# Side-chain replacements in a nanobody directed at an archaeal SUF system NifU family protein

A binder at this site must cover exposed nonpolar side chains on a largely helical surface while accommodating the charged and polar groups among them. The target is an archaeal SUF system NifU family Fe-S cluster assembly protein, and the binder is a 118-residue nanobody (VHH). All structures and binding outcomes described here are computed, and none is measured in the laboratory.

Target sequence: MTDSEMQIQVILDHYKDPRNYGEIKNETVSITEANPVCGDTLHFSLLIEGGILADIKFMGQGCSISQASASMLTESVKGKQVSWIKKLKPEFVLEMIGIELGPAREKCALLSYNTLMKALKPYE

Starting nanobody: QVQLQESGGGLVQAGGSLRLSCAASGTSVSSYFMGWYRQAPGKERELVAGIMPGGSTGYADSVKSRFTISRDNAKNTVYLQMNSLKPEDTAVYYCAAIDLDDLAKEYWGQGTQVTVSS

Residues are numbered sequentially along each chain, without an antibody numbering scheme. In the starting model, the nanobody's CDR3 meets target Leu12, Tyr15 and Ser64 and forms salt bridges with target Lys16 and Arg105. CDR1, CDR2 and the framework contact the target's N-terminal segment, and CDR2 also reaches target Ile99. Each replacement is made in the nanobody, on the best design so far.

## G58M

Gly58 in CDR2 only grazes target Asp3, Glu5 and Met6. Compared with the starting design, G58M produces tighter predicted binding and is carried forward. Met58 lies against target Met6 and Ile8, while binder Met52 loses contact with target Glu5. The new side chain probably covers nonpolar surface that glycine leaves exposed.

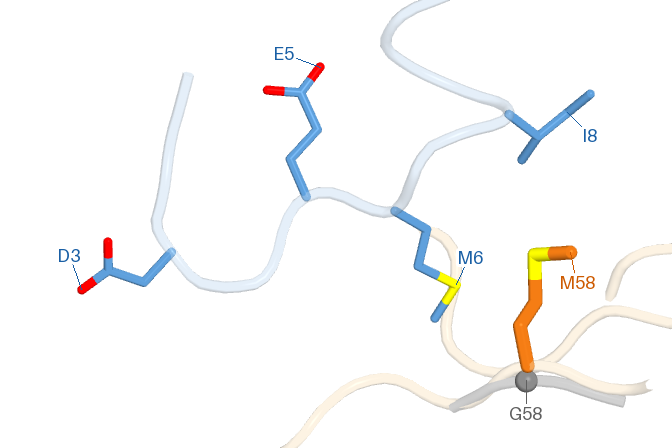
G58M near target Asp3, Glu5, Met6 and Ile8, with the old residue in gray, the new one in orange and target residues in blue. These views use one predicted model apiece and draw its polar contacts as dashes; the description keeps to bonds found in a majority of the models.

## L103M

Leu103 in CDR3 contacts target Leu12, Tyr15 and Ser64, with a backbone hydrogen bond to Ser64. Our model suggests that L103M enhances recognition of the target, and it is retained. Met103 keeps these interactions and also reaches target Ile11 and Ile65, plausibly because its longer, unbranched chain fits further into this hydrophobic patch. Elsewhere, binder Asp101 gains a backbone-to-backbone hydrogen bond with target Ser64, binder Asp61 engages target Ser4, and binder Ala104 leaves target Tyr15.

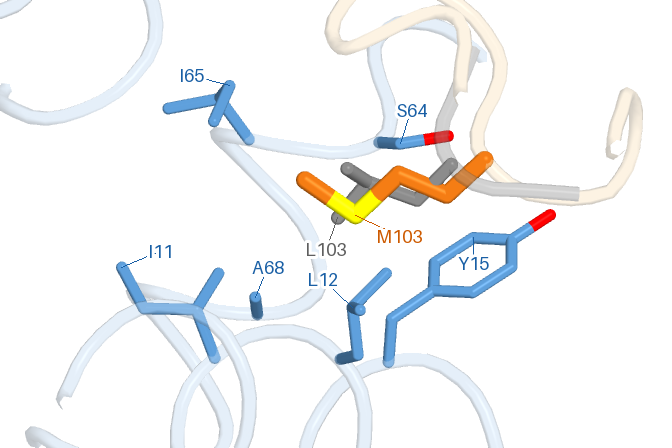
L103M among target Ile11, Leu12, Tyr15, Ser64, Ile65 and Ala68.

## P53R

Pro53 in CDR2 makes marginal contact with target Arg105. In the model, the P53R variant seems to bind much less strongly than the best design so far, and it is discarded. No reliable pose emerges, so its contacts cannot be read. A positive charge near Arg105 may be unfavorable, and removing proline may also loosen the loop.

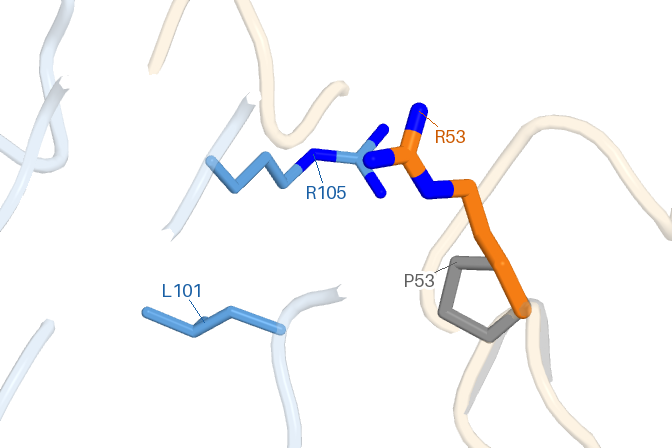
P53R, with the variant superposed on the earlier design's pose, near target Leu101 and Arg105.

## S31D

Ser31 in CDR1 has no stable contact with the target. For the S31D variant, predicted binding probably persists about unchanged, and serine stays. Asp31 merely brushes target Arg105, and binder Asp61 loses its contacts with target Ser4. The carboxylate appears too peripheral to form a useful salt bridge.

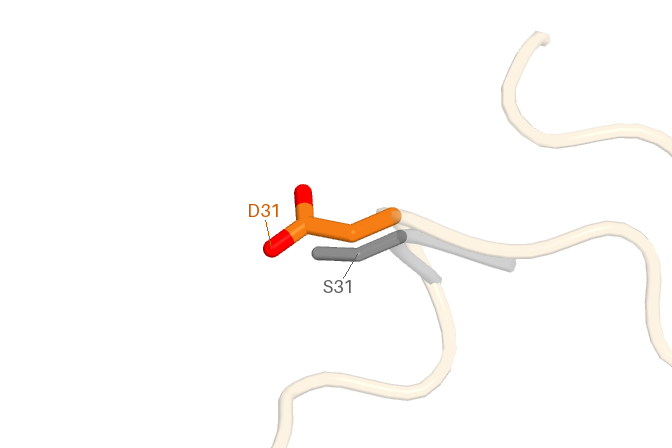
S31D, with no target residue close enough to be drawn.

## M103K

Met103 rests among target Ile11, Leu12, Tyr15, Ser64 and Ile65. Judged against the best design so far, M103K confers diminished predicted binding and is not kept. Lys103 gives up these contacts, making only a backbone hydrogen bond to target Tyr15. Binder Leu100 now contacts target Ile8 and takes over backbone hydrogen bonding to target Ser64 from binder Asp101 and residue 103. Lysine is long and unbranched like methionine, but its charge is probably too costly to bury here.

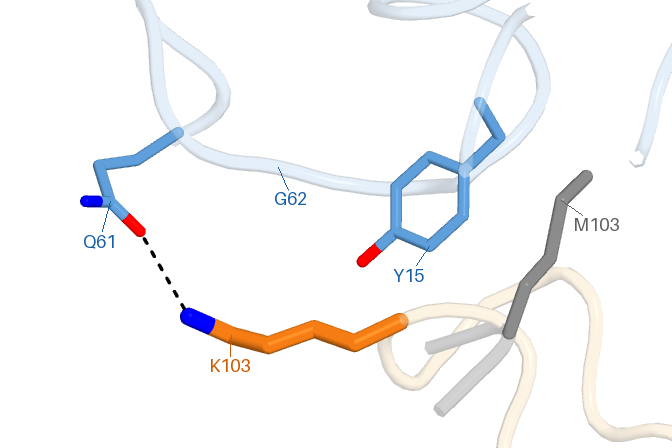
M103K, with the old binder superposed on the new pose, near target Tyr15, Gln61 and Gly62.

## M52L

Met52 in CDR2 lies against target Ile99. Relative to the best design so far, M52L is predicted to be beneficial for binding, and it is carried forward. Leu52 has the same partner, and binder Asp61 loses its contacts with target Ser4, so the contacts do not explain the gain. The less flexible leucine may cost less to order against Ile99.

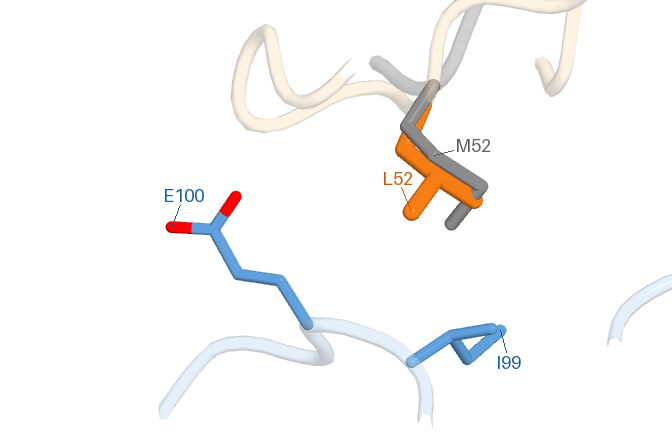
M52L beside target Ile99 and Glu100.

## L100F

Leu100 in CDR3 is in nonpolar contact with target Arg105. Compared with the best design so far, L100F produces much looser predicted binding, and leucine stays. The variant cannot be placed on the target with confidence. Aromatic rings often stack well with arginine, but this one may be too bulky for the space available.

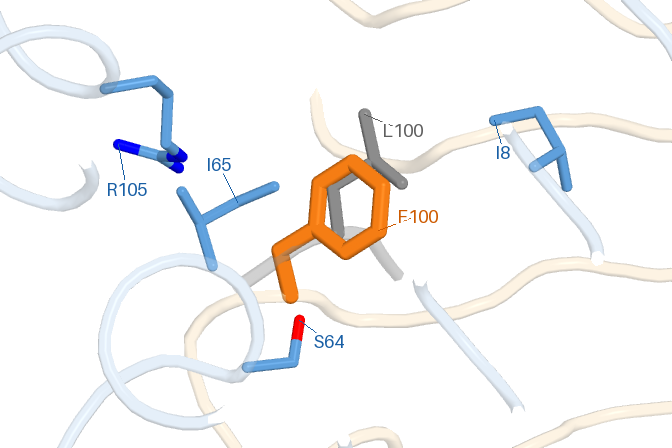
L100F near target Ile8, Ser64, Ile65 and Arg105.

## F33L

Phe33 in CDR1 covers target Ile8. Our model suggests that F33L severely hinders recognition of the target, and it is dropped. No dependable complex is obtained. Since leucine is also nonpolar, the loss suggests that the size or flat shape of the phenyl ring matters.

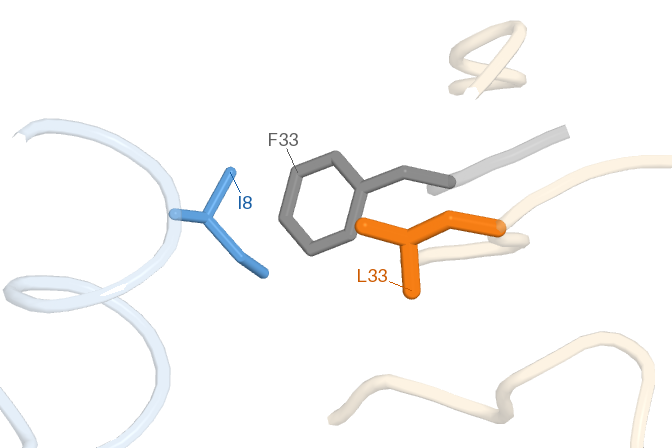
F33L beside target Ile8.

## F33H

F33H puts an imidazole in place of the phenyl ring that meets target Ile8. This variant seems, by prediction, to bind far less strongly than the best design so far, so Phe33 remains. Its pose is likewise uncertain. Histidine is flat but smaller and more polar, and together with the leucine result this points to a need for a large nonpolar ring.

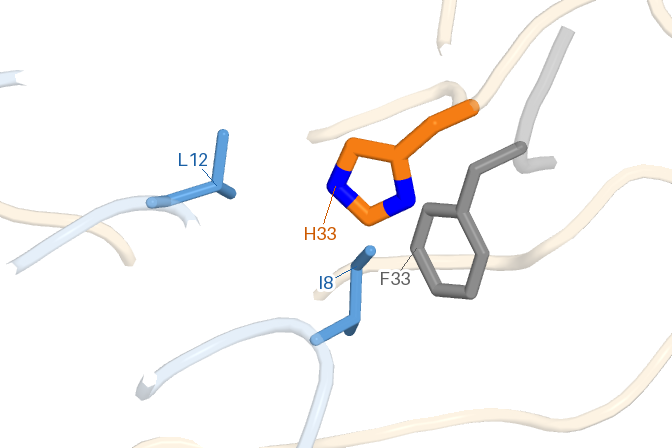
F33H near target Ile8 and Leu12.

## D101N

Asp101 in CDR3 forms a salt bridge with target Arg105 and a backbone-to-backbone hydrogen bond with target Ser64. For the D101N variant, predicted binding deteriorates sharply, and aspartate is kept. The model finds no convincing binding mode. Asparagine preserves the size and backbone of aspartate, so the lost charge pairing with Arg105 is the likeliest cause.

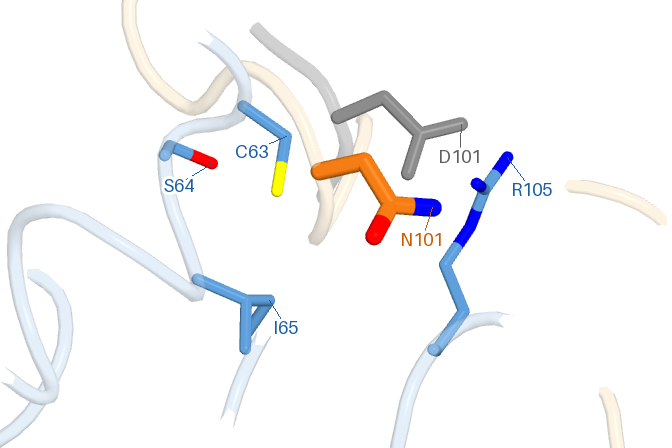
D101N near target Cys63, Ser64, Ile65 and Arg105.

## M103L

M103L restores the starting residue where methionine touches target Ile11, Leu12, Tyr15, Ser64 and Ile65. Judged against the best design so far, it confers diminished predicted binding, and Met103 stays. Leucine again misses Ile11 and Ile65, and binder Asp101 loses its backbone bond to target Ser64. A hydrogen bond gained between binder Tyr37 and target Gln9 does not compensate. The reversal supports the inference that methionine's reach matters, now with Leu52 present.

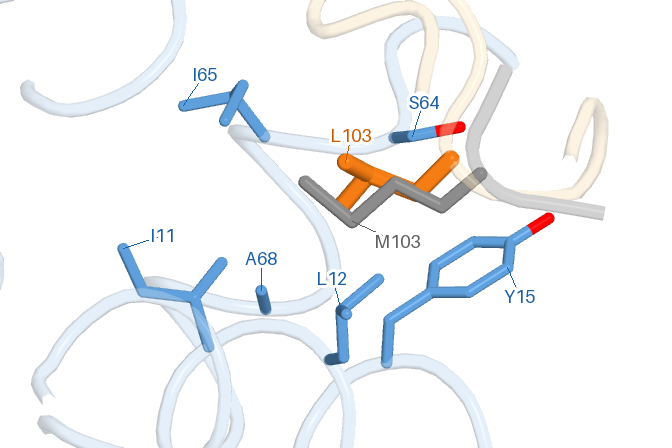
M103L among target Ile11, Leu12, Tyr15, Ser64, Ile65 and Ala68.

## Y59M

Tyr59 in CDR2 lightly touches target Met6. Y59M is predicted to be roughly neutral for binding relative to the best design so far, and it is not adopted. Met59 makes the same glancing contact, suggesting that neither side chain contributes much to the interface.

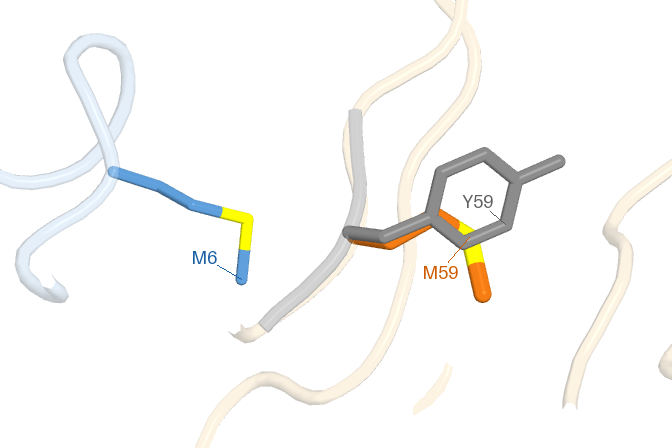
Y59M beside target Met6.

## G54A

Gly54 in CDR2 skims target Glu100. Compared with the best design so far, G54A produces about equivalent predicted binding, and glycine stays. The added methyl group rests against Glu100, but so small a contact with a charged residue probably buries little nonpolar surface.

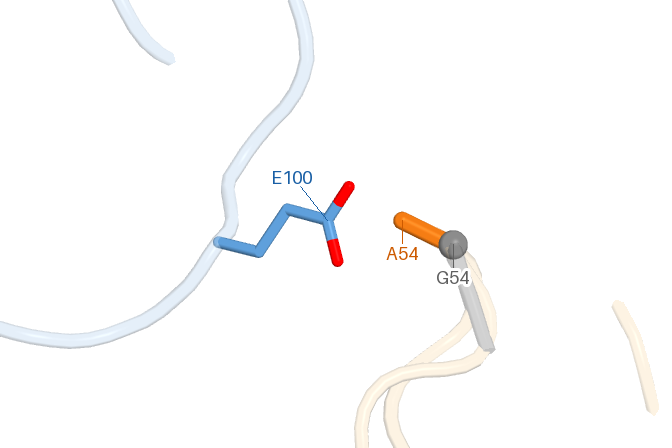
G54A beside target Glu100.

## L100Y

L100Y exchanges the leucine lying against target Arg105 for a phenolic ring. Our model suggests that it greatly hinders recognition of the target, and it is discarded. No trustworthy pose results. Tyrosine shares phenylalanine's outcome despite its hydroxyl group, which is consistent with ring bulk being the obstacle.

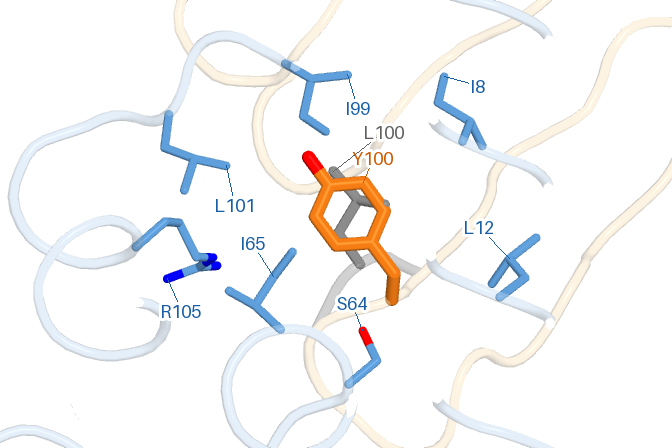
L100Y near target Ile8, Leu12, Ser64, Ile65, Ile99, Leu101 and Arg105.

## M103N

M103N places a short amide where methionine spans the patch around target Leu12 and Ile65. The variant is expected to bind less strongly than the best design so far and is set aside. Asn103 only hydrogen-bonds to target Tyr15. Binder Leu100 shifts from target Arg105 to Ile8 and replaces binder Asp101 in backbone bonding to target Ser64. The resemblance to the lysine variant suggests that polar groups, charged or not, suit this patch poorly.

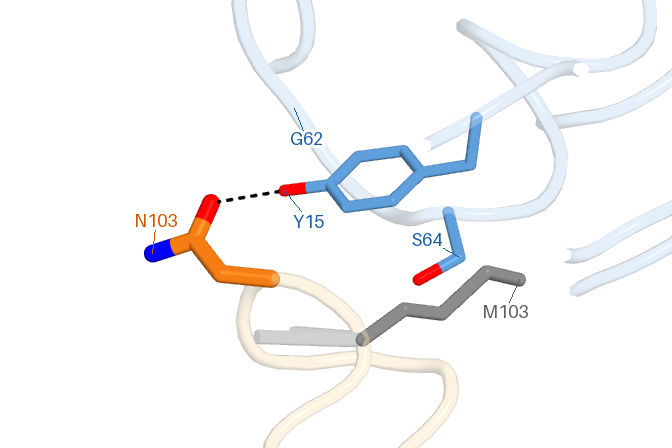
M103N, with the old binder superposed on the new pose, near target Tyr15, Gly62 and Ser64.

## S56R

Ser56 in CDR2 hydrogen-bonds to target Glu100 in the best design so far. For the S56R variant, predicted binding deteriorates markedly, and serine is kept. Arg56 forms a salt bridge with Glu100, so the contacts do not account for the loss. The cost of desolvating and ordering a long, charged side chain may outweigh the ion pair.

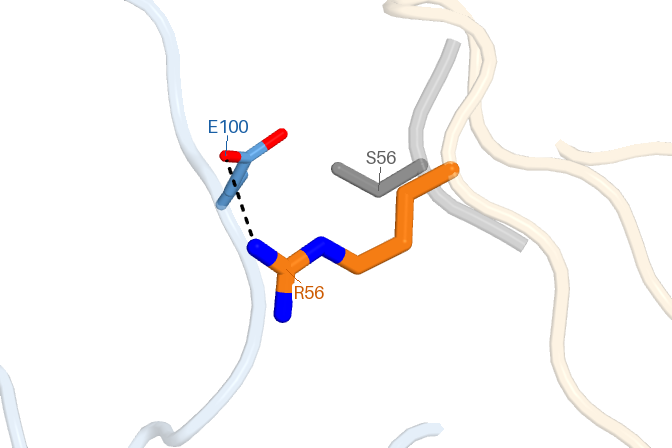
S56R beside target Glu100.

## The resulting design

The best design overall is G58M+M52L+L103M. It is predicted to bind far better than the starting nanobody, and its interface is modelled with confidence.

Final nanobody: QVQLQESGGGLVQAGGSLRLSCAASGTSVSSYFMGWYRQAPGKERELVAGILPGGSTMYADSVKSRFTISRDNAKNTVYLQMNSLKPEDTAVYYCAAIDLDDMAKEYWGQGTQVTVSS

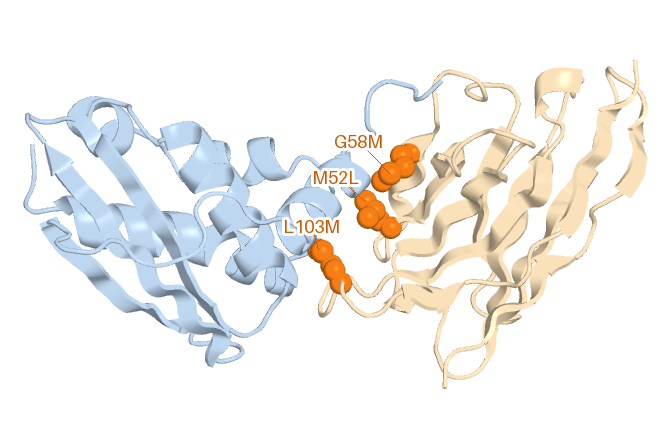
The final complex, with the target in pale blue, the binder in pale orange and the side chains that differ from the start as orange spheres.

## What the target asks of a binder

The predictions favor closely fitted nonpolar side chains. Binder Met103 covers the patch formed by target Ile11, Leu12, Tyr15 and Ile65 better than leucine, lysine or asparagine. Binder Phe33 and Met58 cover target Ile8, with Met58 also reaching Met6, and leucine is preferred to methionine at binder position 52, against target Ile99.

At target Arg105, the predictions favor a negative charge at binder position 101 and a compact aliphatic residue at 100, while the backbones of binder residues 101 and 103 hydrogen-bond to target Ser64. Binder Leu47 (with target Met6 and Gln9), Ile98 (with Leu12) and Glu106 (with Lys16) also contribute contacts but are untested.

The replacements to avoid, on these predictions, are aromatic rings at binder position 100, smaller or more polar residues at 33, polar residues at 103, loss of the charge at 101, and arginine at 53 or 56. Those tried at the peripheral positions 31, 54 and 59 make little predicted difference.